# Mutating a nanobody against a DUF503 domain-containing protein

Target, a DUF503 domain-containing protein from Atribacterota: MRIGAGQVLLSIPESFSLKDKRRIMNSIKQRLKNRFNLSVIEINPDIAWNQGLIGFACVGEDEMTVKHMIDQIGRFMEDDGRYEIIQFNIQIY

Starting nanobody: QLQLVESGGGLVQAGGSMRLSCAASRNIEYLDMGWHRQAPGKQRELVAKIEGTDLTYADSVKGRFTISRDNTKNTVYLQMNSLKVEDTAVYYCAAKVPYLTKLYWGQGTQVTVSS

Here is the predicted structure of the unmutated complex.
Amino acid sequence: MRIGAGQVLLSIPESFSLKDKRRIMNSIKQRLKNRFNLSVIEINPDIAWNQGLIGFACVGEDEMTVKHMIDQIGRFMEDDGRYEIIQFNIQIY
Amino acid sequence: QLQLVESGGGLVQAGGSMRLSCAASRNIEYLDMGWHRQAPGKQRELVAKIEGTDLTYADSVKGRFTISRDNTKNTVYLQMNSLKVEDTAVYYCAAKVPYLTKLYWGQGTQVTVSS
């Protein structure tokens, strides 16, 4: 069993308020939970109204399975036009 | 969205030198950056890339071209020395977030090497 953890820094140029940010971030988290078997949170939700930081974790049988799932998560997130991915930092345990 | 703008291209005689610049619209410190080129009738090919501290060059340009970056100016450079006619191409700046697959492209700058 291996664990994949990720931190994803997002720019959200269409967010002009904390309310906008919260709505967009909640949508992103829900879409991830709907598509993938992972745990996902928002980290440091007060960093900026036009930025977001998502943490996630997933499990797999082996490192290759975890890497494949992370690749799919990355491609899925790249297809969302509401934000731009600034950083996508991964650790496998 | 990340935007890349190339500059520094033009006409140069064979054996000459030229420096290309690529200005980015945001911090590039955490990006993989590179230069590609496309000659008429050919596919776009990698020329050089920088990934953290790792440098990669196409065999055809090793020893003649140098990629570098200045994170304080959000700018990537391609120093081209000992230019050959076969280096004639449109040169494109490219960027990628590590671990991801999407490439961001500039509009390109023409480099023409005359004999």

The site comprised a target helix, from Lys67 to Asp79, and a neighbouring strand, from Glu84 to Ile92. In the nanobody's CDR3, Val97 and Tyr99 lay along the strand, Leu100 spanned strand and helix, and Thr101 and Lys102 hydrogen-bonded to target Glu78. From CDR1, Arg26 formed a salt bridge with target Glu84. Numbering is sequential along each chain, not an antibody scheme.

All structures and binding outcomes were computed rather than measured. Each candidate was compared with the baseline, the best design so far.

## L31A+L100K

L31A+L100K was predicted to disfavor complex formation. Binder Leu31 had only grazed target Ile86, whereas Leu100 had nestled against target Gly74, Glu78, Ile85 and Phe88. Lysine may have suited that partly nonpolar patch poorly, but no reliable pose emerged, and the mutations could not be separated.

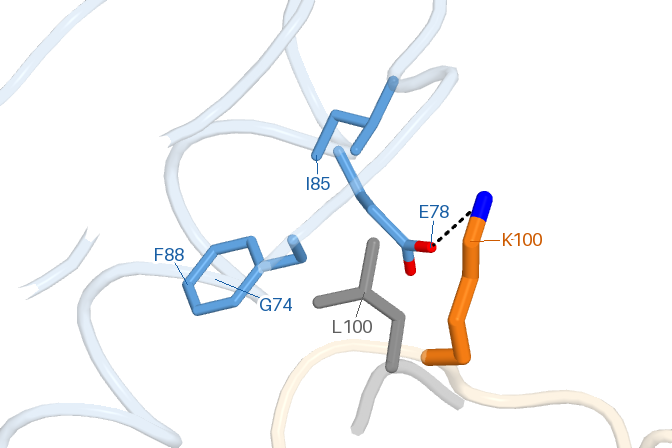
L100K, with the old side chain gray, the new one orange, and target Gly74, Glu78, Ile85 and Phe88 blue. These views use one predicted model apiece and draw its polar contacts as dashes; the text goes by what most predictions agree on, which may be fewer bonds.

## Y99W+L100F

In the model, Y99W+L100F appeared to leave the nanobody worse at binding. Both original side chains had touched target Phe88, with Tyr99 also reaching Ile90. Enlarging these neighbours together may have crowded the strand, although the candidate could not be placed with confidence.

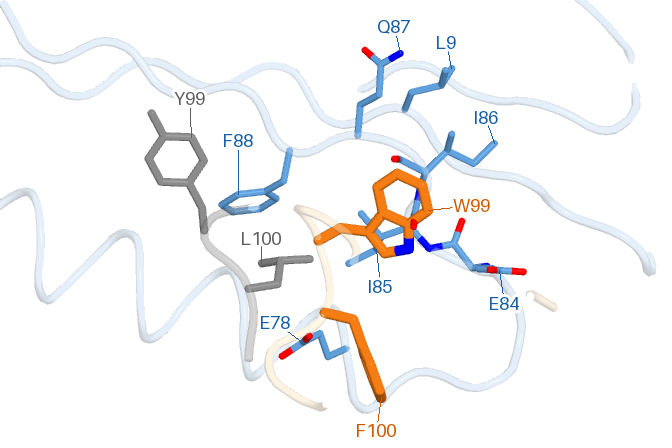
Y99W+L100F laid onto the baseline pose, near target Glu78, Ile85 and Phe88.

## V97H

With V97H, the nanobody was expected to bind about as before, so the baseline stood. Valine had contacted target Ile85 and Gln87; histidine hydrogen-bonded to the Ile85 backbone and touched Ile85, Ile86 and Phe88. Losses elsewhere, including binder Tyr99's contact with target Phe88, may have offset the gains.

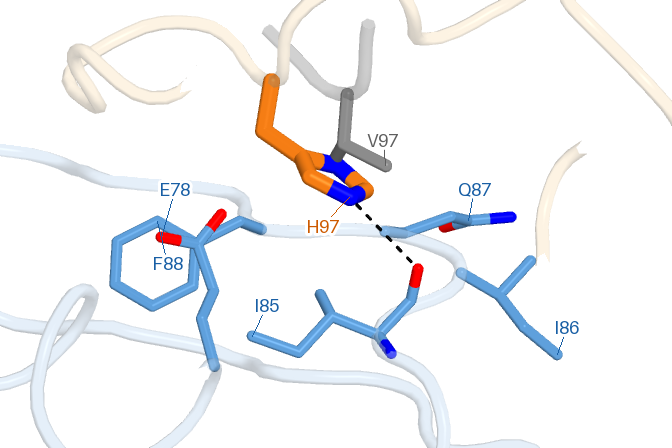
V97H beside target Ile85, Ile86, Gln87 and Phe88.

## L100R

L100R likely disfavored the modelled complex, and gave no dependable pose. Although target Glu78 offered an opposite charge, leucine had also covered target Ile85 and Phe88. A long, charged side chain was probably a poor partner for those hydrophobic residues.

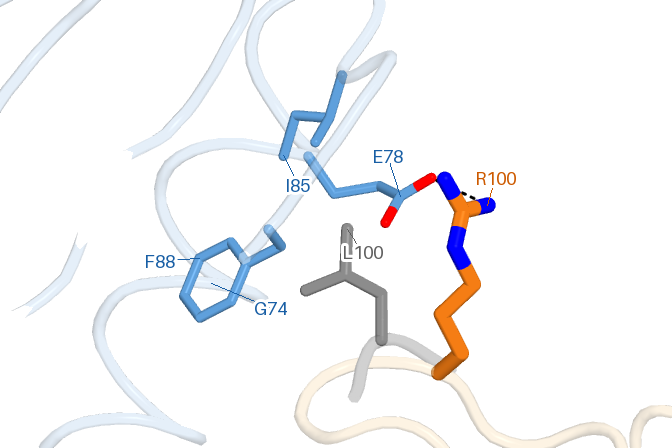
L100R beside target Gly74, Glu78, Ile85 and Phe88.

## L31V+Y104K

L31V+Y104K appeared to worsen computed binding. Binder Leu31 and Tyr104 had merely brushed target Ile86 and Glu84, respectively, and the candidate's placement was uncertain. Such marginal contacts did not explain the loss.

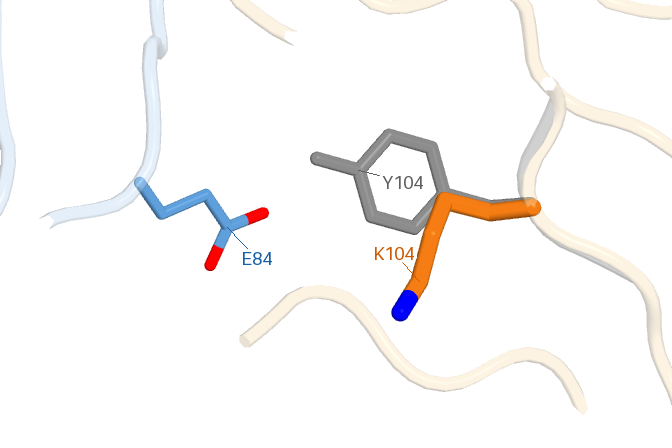
Y104K laid onto the baseline pose, near target Glu84.

## L100I

With L100I, the nanobody was predicted to bind more avidly, and this became the baseline. Isoleucine kept target Gly74, Glu78 and Phe88 but exchanged Ile85 for Arg75. Binder Thr101 switched its hydrogen bonds from target Glu78 to Asp71, and binder Arg26 bonded to the target's Ile85 backbone. Branching nearer the backbone may have reseated the loop against the helix while preserving hydrophobic contact.

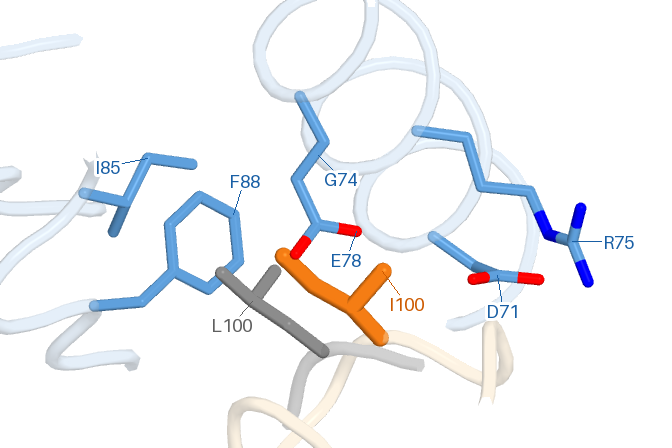
L100I among target Asp71, Gly74, Arg75, Glu78 and Phe88.

## Y99F

Y99F was predicted to disfavor complex formation strongly. Tyrosine had rested against target Phe88 and Ile90, and removing its hydroxyl left no credible pose. No hydrogen bond had been seen for that group, so the contacts did not account for the result.

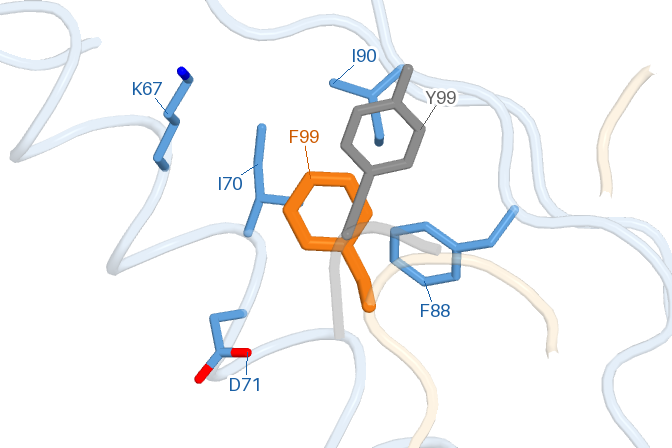
Y99F near target Lys67, Ile70, Phe88 and Ile90.

## V97H on the L100I baseline

In this model, V97H appeared to leave the nanobody better at binding, and it was carried forward. Valine here touched only target Phe88; histidine kept that contact, leaned on Ile85 and hydrogen-bonded to its backbone. Binder Tyr99 traded target Phe88 for Lys67. The previously neutral mutation may have helped because valine was contributing less after L100I.

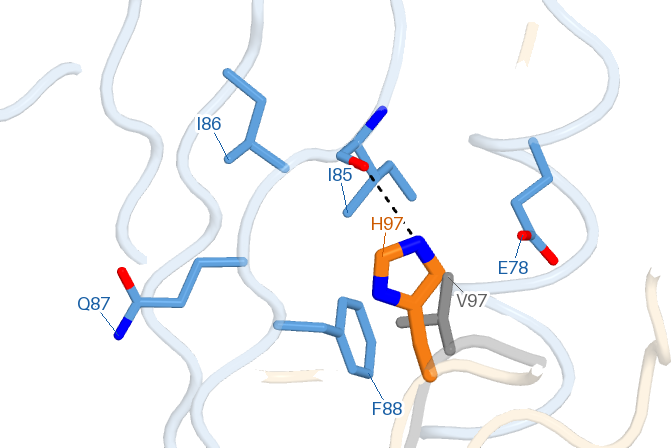
V97H near target Glu78, Ile85 and Phe88.

## T101Q

With T101Q, the nanobody was expected to bind far less avidly, and its pose was unresolved. Threonine had hydrogen-bonded to target Asp71 and Arg75, with a backbone bond to Asp71 as well. Glutamine is also polar, but its longer reach probably did not fit this close arrangement.

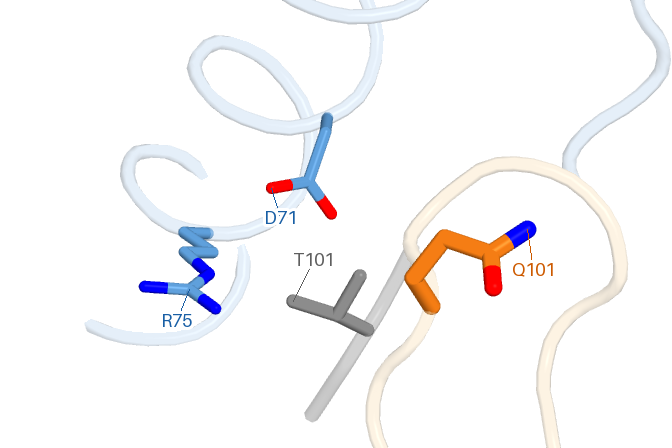
T101Q beside target Asp71 and Arg75.

## I100Y

I100Y likely disfavored the modelled complex by a wide margin. Isoleucine had fitted between Gly74, Arg75 and Glu78 on the target helix and Phe88 on the strand. A phenol ring may have been too bulky, though no trustworthy pose showed this.

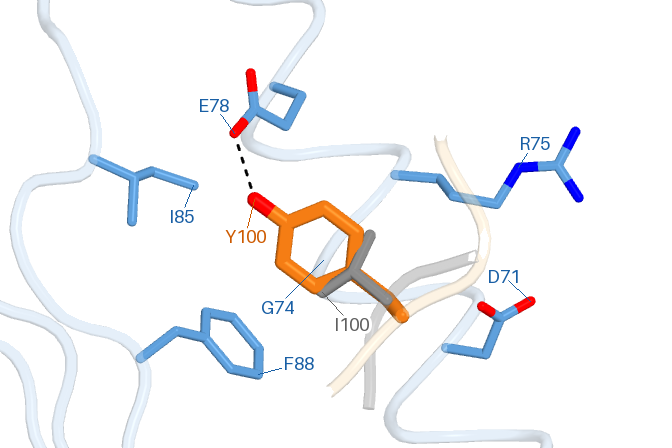
I100Y among target Gly74, Arg75, Glu78 and Phe88.

## Y99G

Y99G appeared to leave computed binding far worse, with no settled pose. Tyrosine had covered target Lys67, Ile70, Ile90 and Ile92. Glycine presumably gave up that largely hydrophobic contact and may also have loosened the loop.

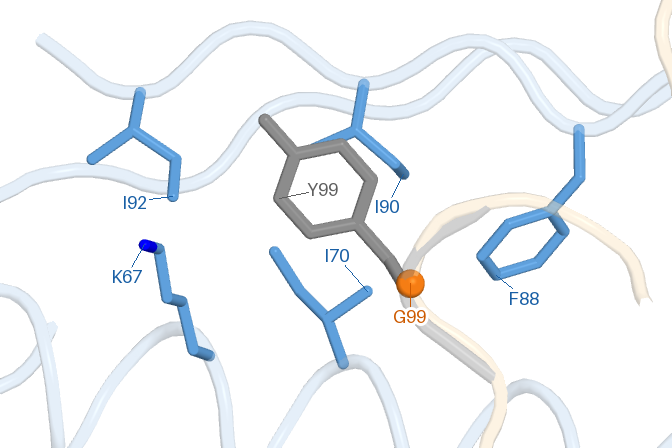
Y99G laid onto the baseline pose, near target Lys67, Ile70, Ile90 and Ile92.

## Y99F+K102R

With Y99F+K102R, the nanobody was predicted to bind more avidly, and both mutations entered the baseline. Phe99 retained target Lys67 and Ile90 but lost Ile70 and Ile92. Lys102 had scarcely reached target Arg75 and Glu78, whereas Arg102 lay against Glu78 and formed salt bridges with Glu78 and Asp79.

Arginine's broad guanidinium group suits adjacent carboxylates, making it a plausible source of the gain. However, K102R was never tried alone, and His97 had arrived since the earlier Y99F candidate, so the credit belonged to the pair.

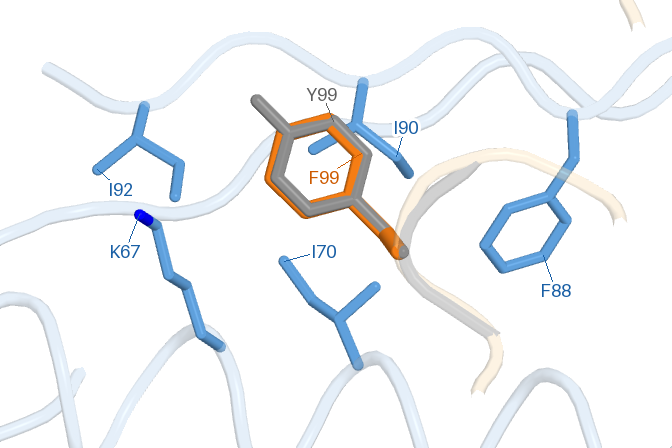
Y99F near target Lys67, Ile70, Ile90 and Ile92.

## F99L+T101V

F99L+T101V was predicted to disfavor complex formation heavily, and no reliable pose resulted. It removed both the ring touching target Lys67 and Ile90 and the hydroxyl bonded to target Asp71. Valine preserves threonine's shape but not its polarity; either mutation could have been responsible.

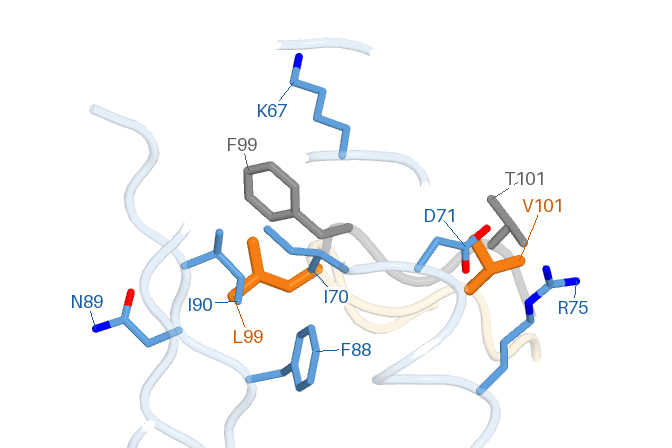
F99L+T101V laid onto the baseline pose, near target Lys67, Asp71 and Ile90.

## I100F

In the model, I100F appeared to leave the nanobody far worse at binding. No convincing arrangement replaced isoleucine's fit against target Gly74, Arg75, Glu78 and Phe88. Together with I100Y, this suggested that an aromatic ring fitted poorly, with or without a hydroxyl.

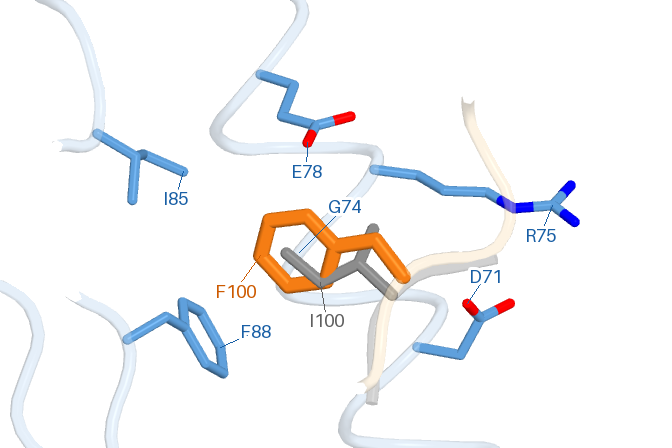
I100F among target Gly74, Arg75, Glu78 and Phe88.

## I100N

With I100N, the nanobody was expected to bind much less avidly, and could not be placed securely. Asparagine is near isoleucine in size, so bulk was an unlikely cause. Burying its polar amide against target Gly74 and Phe88 was probably costly.

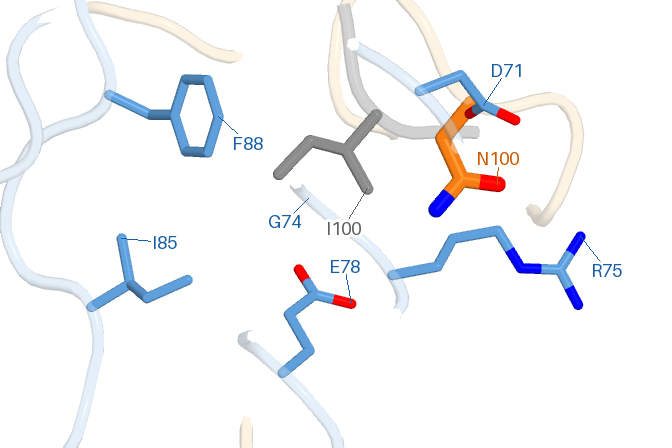
I100N among target Gly74, Arg75, Glu78 and Phe88.

## H97V

H97V likely disfavored the computed complex. Valine kept target Phe88 but lost the contact and backbone hydrogen bond with Ile85. A new hydrogen bond from binder Tyr30 to target Gln87 apparently did not compensate, supporting a role for histidine at the strand.

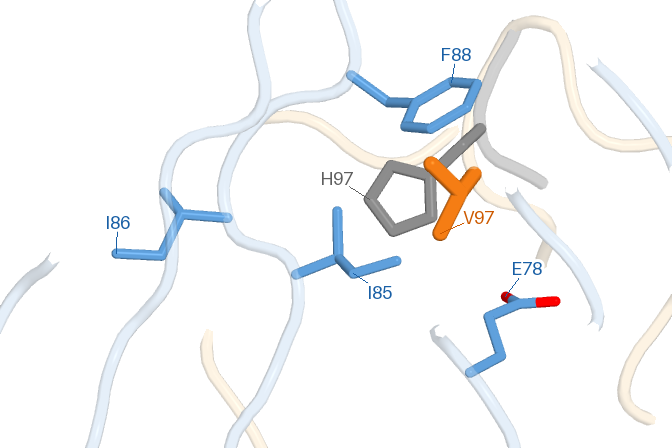
H97V beside target Ile85, Ile86 and Phe88.

## T101Y

T101Y appeared to leave modelled binding far worse, with the pose in doubt. Threonine had sat against target Asp71, bonding through both backbone and side chain. Tyrosine retained a hydroxyl, but its ring probably held that group too far out.

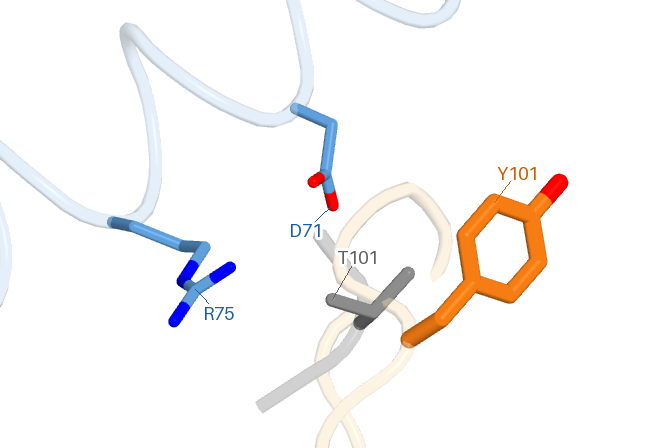
T101Y beside target Asp71 and Arg75.

## R26H

With R26H, the nanobody was predicted to bind much as before, and arginine was retained. A hydrogen bond to target Glu84 replaced the salt bridge, and the bond to the target's Ile85 backbone disappeared. A polar partner for Glu84 seemed sufficient here.

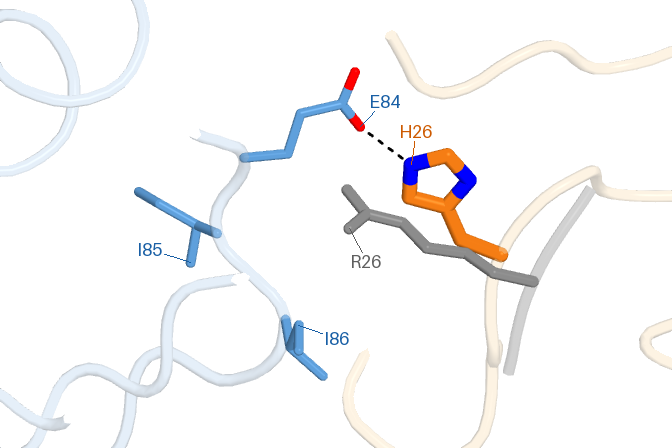
R26H beside target Glu84, Ile85 and Ile86.

## V97H+Y99F+L100I+K102R

The best design carried V97H+Y99F+L100I+K102R. It was predicted to bind far better than the starting nanobody, with a confidently modelled interface.

Final nanobody: QLQLVESGGGLVQAGGSMRLSCAASRNIEYLDMGWHRQAPGKQRELVAKIEGTDLTYADSVKGRFTISRDNTKNTVYLQMNSLKVEDTAVYYCAAKHPFITRLYWGQGTQVTVSS

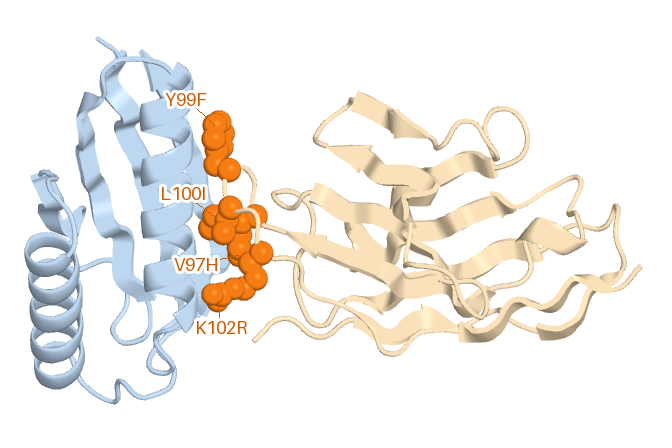
The final complex, target pale blue and binder pale orange, with side chains that differ from the start as orange spheres.

The predictions favored a CDR3 bridging the target's helix and strand. Binder position 100 called for a branched aliphatic side chain, preferably isoleucine, against target Gly74 and Phe88. Position 101 favored threonine, small and hydrogen-bonding, beside target Asp71. With Ile100 present, histidine was preferred at 97, where it reached the target's Ile85 backbone.

Position 99 favored an aromatic ring near target Lys67 and Ile90, although phenylalanine succeeded only alongside His97 and Arg102, the latter facing target Glu78 and Asp79. In CDR1, position 26 accepted either arginine or histidine opposite target Glu84.

The predictions argued against charged, polar or aromatic residues at binder position 100, larger side chains at 101, and glycine at 99. They also favored retesting mutations once neighbouring residues had changed.